The binder covered a stretch of the divalent-cation tolerance protein CutA made up of two helices rich in charged residues, the loops and strands beside them, and the C-terminal tail. All structures and effects on binding described here came from computation, and none was measured in an experiment.

Target sequence: MLESTSSARIVMTTVVSPEEGTRLGRALVEERLAACATLLPPVHSVYRWHDQIESSAETLLLLKTAVDQLPALESRLQELHSYQTPEFLVLAIEAGSHTYLHWLRSCLGAAMETTV

Starting binder: GIERLRRERAEAREIAKEYIAILREDADIIRHGDDSEEKERARKEFLDVTKEVAEIESLIRRLLRAIRALEQ

Backbone model:
């Protein structure tokens, strides 16, 4: 059964390699800032850098989390990430199955301290 | 005691920051460099340092769990 949600979020970021994505995902999930981290197969990004068009191979990382975790998640991602200005894009999850959304919420929570 | 663990965790966190600075330098070379040999060396270093910082981050998490066990 699908349920609407106002709090579930997907955060999108990119990393230079799958190994970095695994490192970030493990840290963020262990710290309960994300319920899970999913790495996509490598992609090619095309962008403007110092007024030049560049392209590079990257790994896309998707983090399932909730709106209340976003400030701490953003701060922690900045500390861990190998990019100076990492991508941090928030997508709303419109709806999901009741059991999945319940599980997602149960994985999140305030640790005594959000920094490792 | 608990103060020694807190000090060890703080020291490990500083080491992790230094490794992340190396990763940032390497990522910049990988993404934006134009010398293929330099990029390949940066990729190899990035891989090696990623493993090292992951180990330090694991230690930091173990130290935090130990501190919490003593506080509860």

The binder's first helix ran from target Val116, past the loop around target Ser82, to target Trp49. Its second helix lay along target Glu19, Arg23 and Glu30. Each round made replacements in the parent sequence, meaning the best design up to that point. Residues belong to the binder unless marked as the target's.

With p.Arg9Asn and p.Phe46Tyr introduced, predicted affinity fell sharply. Arg9 had hydrogen-bonded to the backbone of target Thr115, and Phe46 had rested against target Val16, Glu20 and Ser82. The variant could not be placed reliably, so neither replacement could be singled out.

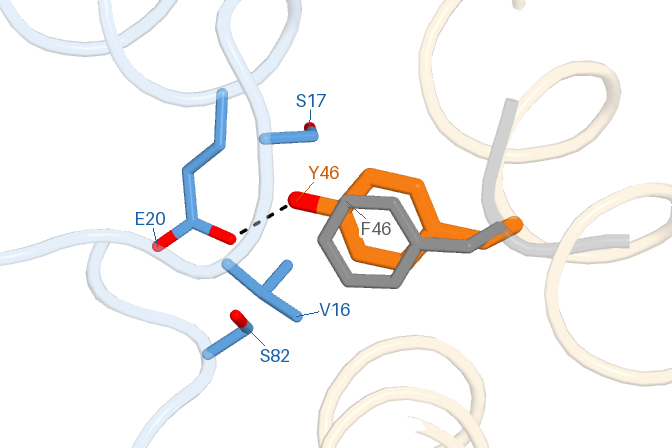
The p.Phe46Tyr replacement, with the old side chain gray, the new one orange, and target Val16, Ser17, Glu20 and Ser82 blue. These views use one predicted model apiece and draw its polar contacts as dashes; the text counts only contacts that most of the models share.

Once p.Ile20Arg and p.Arg24Lys were made, the modelled interaction was strengthened. Arg20 kept the contact with target Leu80 and added a hydrogen bond, impossible for an isoleucine side chain, to the backbone of target Glu79. Lys24 bonded to the target backbone at His81 and Tyr83, where arginine had reached Gln78 and His81. Arg61 also gained a salt bridge to target Glu31. Both replacements were carried forward.

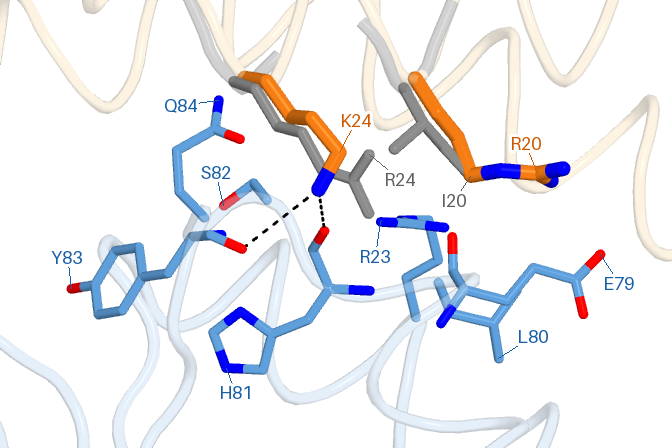
Replacements p.Ile20Arg and p.Arg24Lys beside target Glu79, Leu80, His81 and Tyr83.

The next round brought p.Val53Ile and p.Arg68Lys, predicted to bind more loosely than the parent sequence. Ile53 still met target Arg23, but Lys68 lacked arginine's contact with target Met112, and Arg9 let go of the target's tail. A weaker hold there may explain the decline.

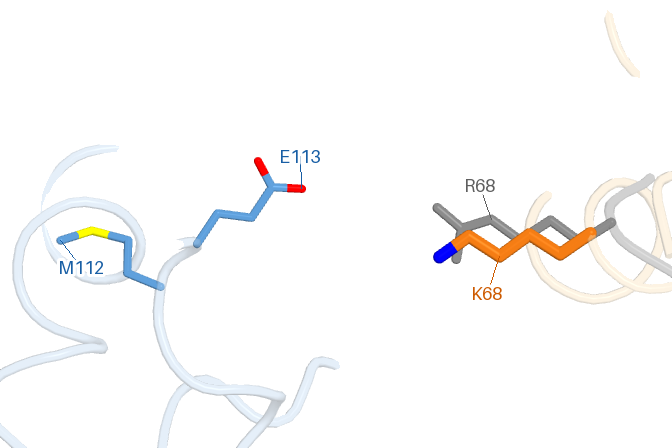
The p.Arg68Lys replacement near target Met112 and Glu113.

The p.Phe46Ile and p.Leu47Ile changes hurt predicted binding. The isoleucines only grazed target Val16 and Glu19, respectively, suggesting that side chains branching close to the backbone filled this space poorly. A new hydrogen bond from Thr50 to target Glu20 did not compensate.

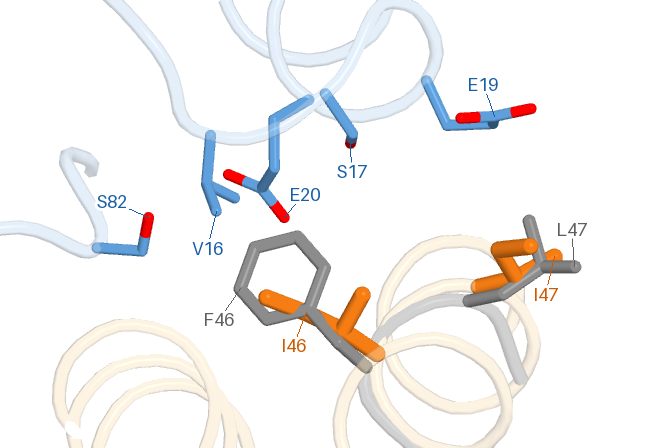
Replacements p.Phe46Ile and p.Leu47Ile beside target Val16, Glu19 and Glu20.

For p.Leu47Phe with p.Arg61Met, the prediction was a probable wash. Phe47 stayed against target Glu19. Met61 gave up salt bridges to target Glu30 and Glu31 but touched both, along with target Val116, so packing by a long side chain may have substituted for charge. The parent sequence was retained.

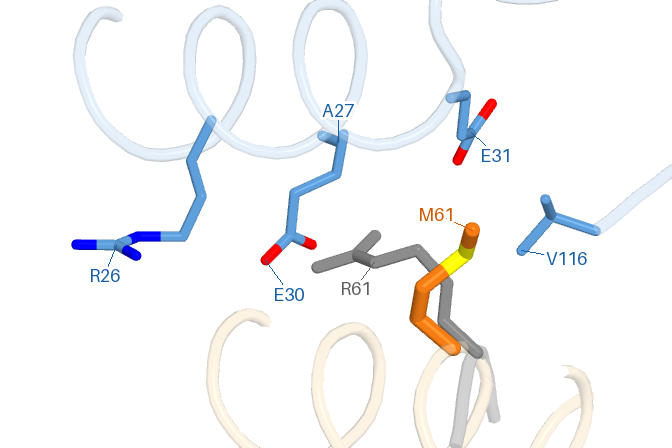
The p.Arg61Met replacement beside target Glu30, Glu31 and Val116.

When p.Leu23Ser and p.Val53Glu were made, computed recognition of the target deteriorated greatly. Leu23 had only skimmed the target, while Val53 had leaned on target Arg23. No dependable complex emerged, though losing two hydrophobic side chains might have disturbed the binder's own packing.

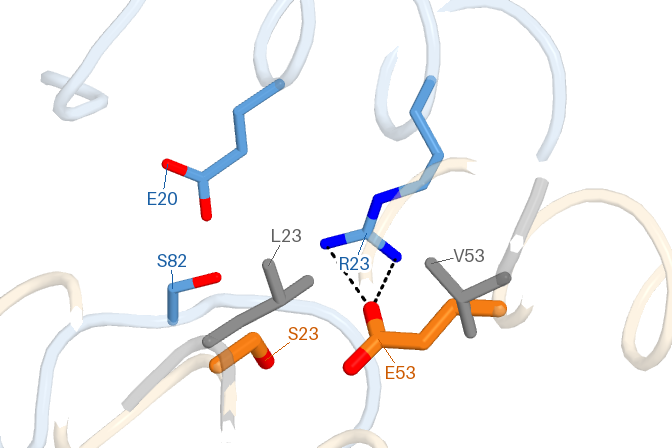
Replacements p.Leu23Ser and p.Val53Glu near target Glu20, Arg23 and Ser82.

With p.Phe46Ile and p.Arg61Ala introduced, predicted affinity fell. Ile46 again scarcely reached target Val16, and Ala61 touched only target Glu30, with no salt bridges. Both ends of the second helix thus lost contact, and either could have mattered.

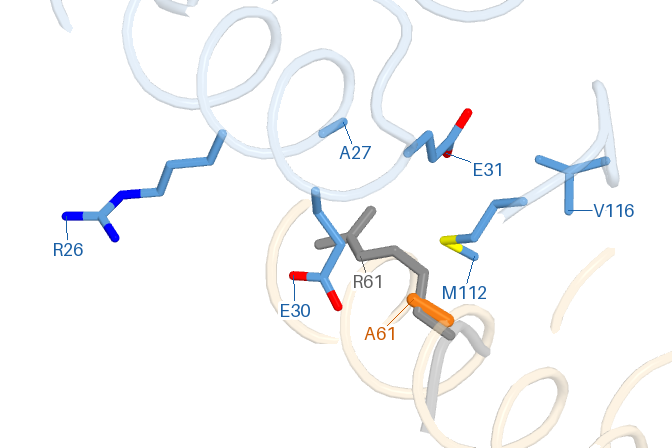
The p.Arg61Ala replacement beside target Ala27, Glu30 and Glu31.

Once p.His32Tyr and p.Arg68Asn were made, the modelled interaction was undermined. Tyr32 still lay against target Tyr47 and Trp49 but lacked histidine's hydrogen bonds to target Trp49 and Glu54. Ring packing alone may have been insufficient, although Asn68 also lost touch with target Met112.

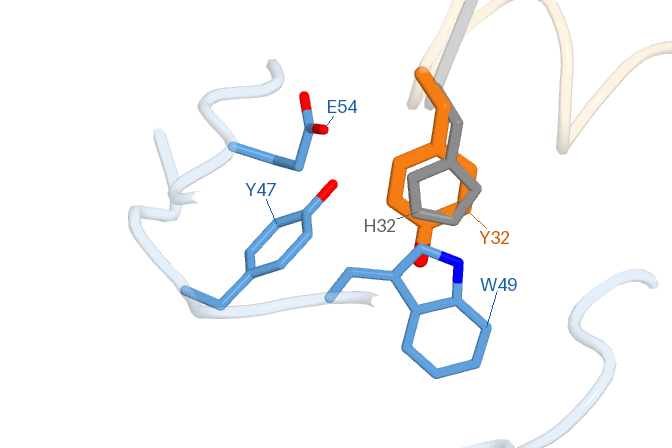
The p.His32Tyr replacement beside target Tyr47, Trp49 and Glu54.

The following round brought p.Arg9His and p.Arg61Asp, predicted to bind more loosely than the parent sequence. His9 had no lasting hold on the target's tail, and Asp61 put a negative charge near target Glu30, probably turning attraction into repulsion.

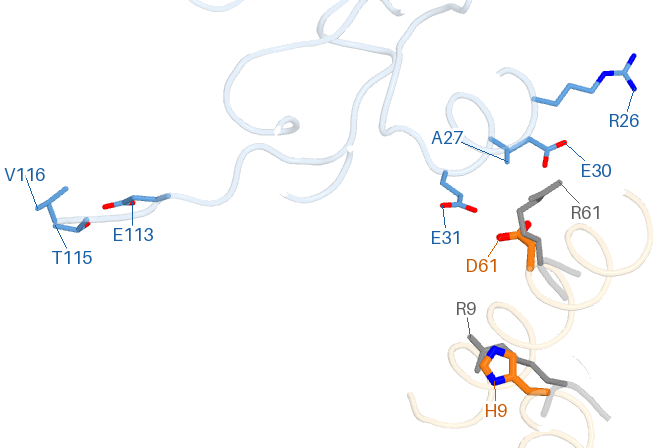
Replacements p.Arg9His and p.Arg61Asp near target Glu30, Glu31, Thr115 and Val116.

The p.Lys24Asn and p.Arg61Lys changes hurt predicted binding badly. Asparagine may have been too short to reach the target backbone at His81 and Tyr83, whereas Lys61 kept the charge that had paired with target Glu30 and Glu31. Without a trustworthy structure, the cause stayed unresolved.

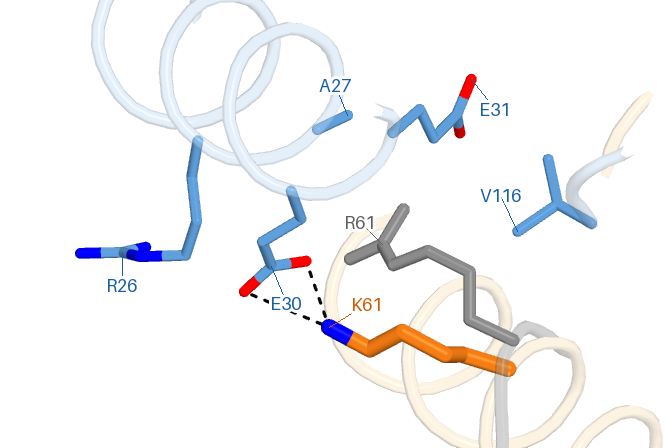
The p.Arg61Lys replacement near target Ala27, Glu30 and Glu31.

For p.Ile30Tyr with p.Phe46Leu, the prediction was a large impairment. Both original residues had touched target Val16, one from each helix. Reshaping them together may have spoiled that fit, but the variant's position on the target was too uncertain to tell.

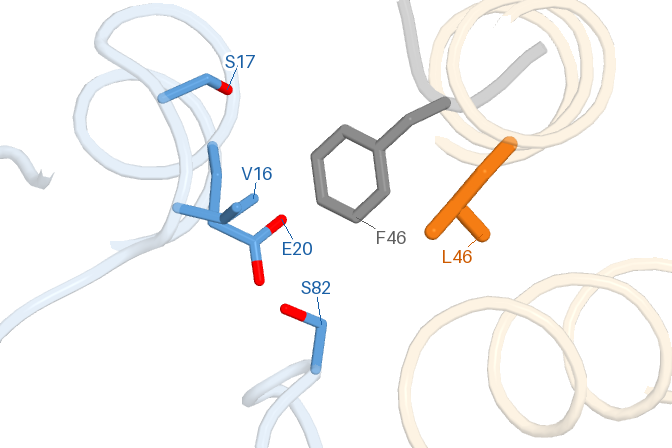
The p.Phe46Leu replacement, laid onto the earlier design's pose, near target Val16, Glu20 and Ser82.

When p.Arg20Lys and p.Thr50Tyr were made, computed recognition deteriorated greatly. Arg20 had bonded to the backbone of target Glu79, and Thr50 had sat against target Glu19 and Arg23. Tyrosine may have been too bulky there, though no reliable arrangement was available to confirm it.

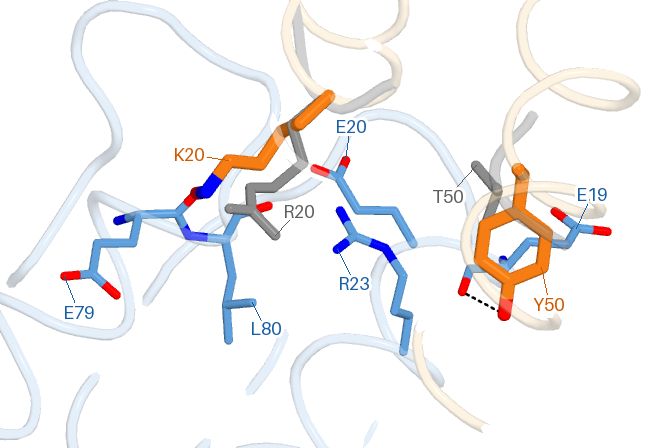
Replacements p.Arg20Lys and p.Thr50Tyr near target Glu19, Arg23, Glu79 and Leu80.

With p.Arg13Leu and p.Thr50Lys introduced, predicted affinity fell steeply. Leucine could not reproduce the hydrogen bond from Arg13 to the backbone of target Val116, and lysine might have crowded or repelled target Arg23. The complex was again too uncertain to interpret.

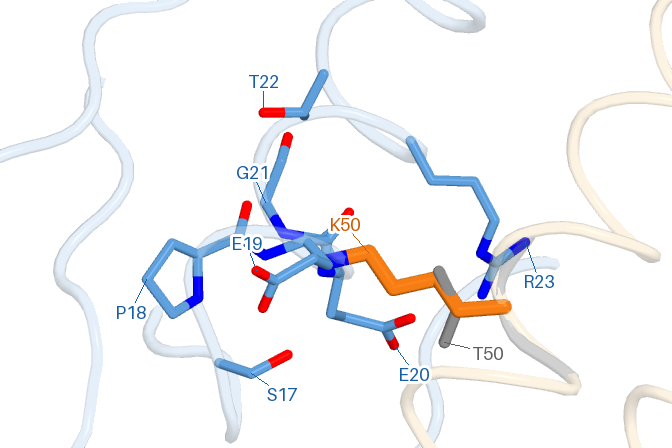
The p.Thr50Lys replacement, laid onto the earlier design's pose, near target Glu19, Glu20 and Arg23.

Once p.Asp28Ala and p.Ile30Tyr were made, the modelled interaction was severely undermined. Position 28 had no stable target contact before or after, and Tyr30 still touched target Val16. Lys24 lost its bond to target Tyr83 and Arg9 its contact with target Val116, but these shifts hardly explained so large a drop.

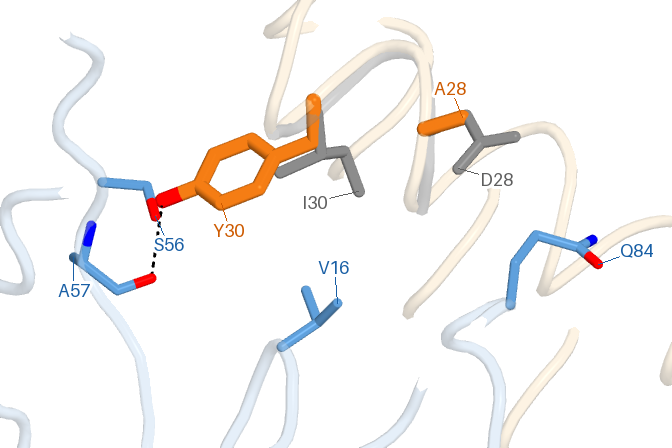
Replacements p.Asp28Ala and p.Ile30Tyr near target Val16, Ser56, Ala57 and Gln84.

Another round brought p.Ala27Leu and p.Arg61Ile, predicted to bind far more loosely than the parent sequence. Leu27 kept alanine's contacts with target Ser82 and Tyr83 and reached target Val16, which Ile30 no longer touched, suggesting crowding. Ile61 met only target Glu30, without salt bridges, and Arg9 released the target's tail.

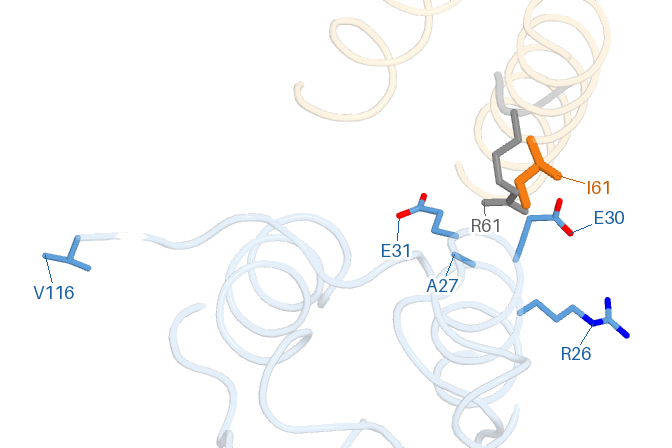
The p.Arg61Ile replacement beside target Ala27, Glu30 and Glu31.

The p.His32Phe and p.Glu57Pro changes hurt predicted binding badly, leaving no credible placement. Phenylalanine could not supply histidine's hydrogen bonds to target Trp49 and Glu54. Proline removed the charge that had paired with target Arg23 and may also have distorted the second helix.

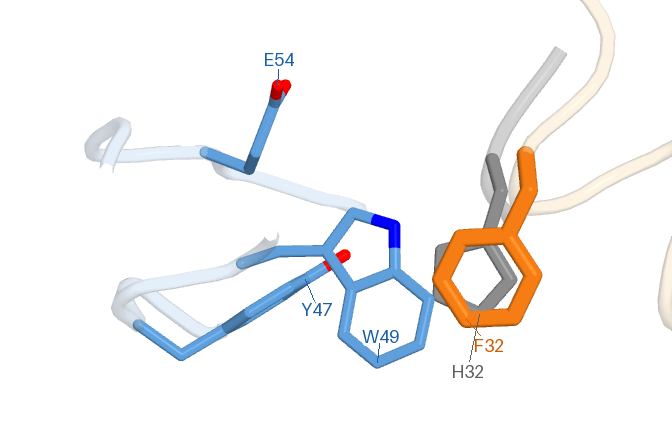
The p.His32Phe replacement near target Tyr47, Trp49 and Glu54.

For p.Phe46His with p.Leu64Phe, the prediction was an improvement. His46 kept a ring against target Val16 and Glu20 while adding hydrogen bonds to target Glu20 and Ser82, which plausibly suited this partly polar site. Phe64 spread across target Met112, Thr115 and Val116, where leucine had met only the last. Either could have contributed, and both entered the parent sequence.

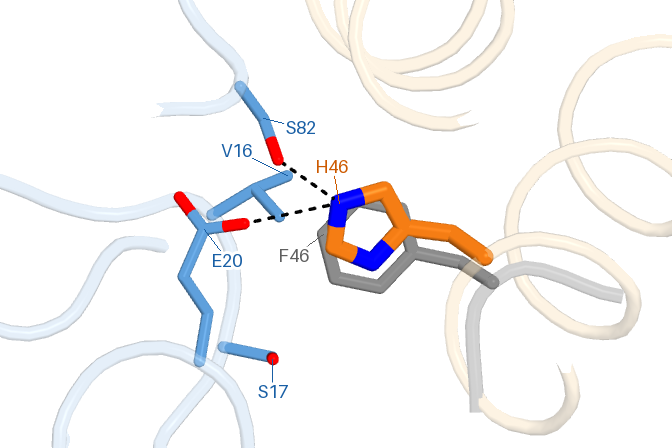
The p.Phe46His replacement beside target Val16, Glu20 and Ser82.

When p.Ile30Leu and p.Phe64Glu were made, computed recognition deteriorated. Leu30 still touched target Val16, but Glu64 lost the ring's contacts with the target's tail, probably because a carboxylate suited that largely nonpolar patch poorly. A new salt bridge from Arg31 to target Glu58 did not offset the loss.

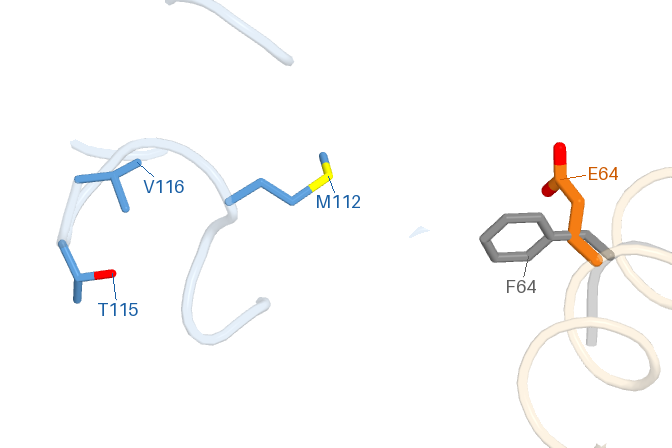
The p.Phe64Glu replacement near target Met112, Thr115 and Val116.

With p.His46Phe and p.Val53Leu introduced, predicted affinity fell. Phe46 preserved packing but lost the hydrogen bonds to target Glu20 and Ser82, while Leu53 stayed against target Arg23. This supported a role for histidine's polar ring, though the larger residue at position 53 may also have cost something.

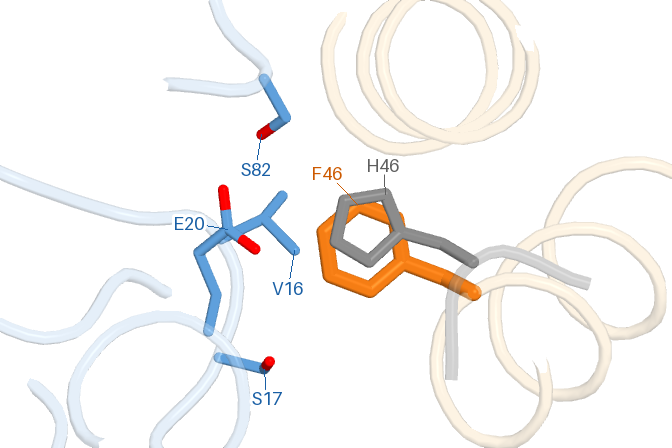
The p.His46Phe replacement beside target Val16, Glu20 and Ser82.

The best design carried p.Ile20Arg, p.Arg24Lys, p.Phe46His and p.Leu64Phe. Its interface was modelled with confidence, and its predicted binding was far better than at the start.

Final binder: GIERLRRERAEAREIAKEYRAILKEDADIIRHGDDSEEKERARKEHLDVTKEVAEIESLIRRLFRAIRALEQ

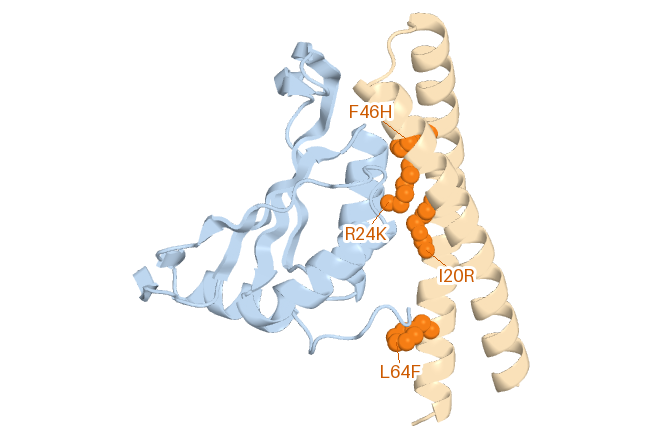
The final complex, with the target pale blue, the binder pale orange, and side chains that differ from the start as orange spheres.

Because replacements came in pairs, preferences at single positions remained inferences. Along the first helix, the predictions favored long hydrogen-bond donors facing the target's backbone: Arg9 and Arg13 at its tail, and Arg20 and Lys24 around target Glu79 and His81. They favored histidine at positions 32 and 46, where a ring could both pack and hydrogen-bond. On the second helix, they also favored Glu57 opposite target Arg23, a long side chain such as arginine or perhaps methionine at 61 across target Glu30 and Glu31, and an aromatic ring at 64 against the target's tail.

The predictions also favored leaving Ala27, Ile30, Thr50 and Val53 as they were. Designs fared worse when they included bulkier residues at those positions, an aliphatic residue or tyrosine at 46, a short residue or lysine at 61, an acid at 53, 61 or 64, or a proline within the second helix.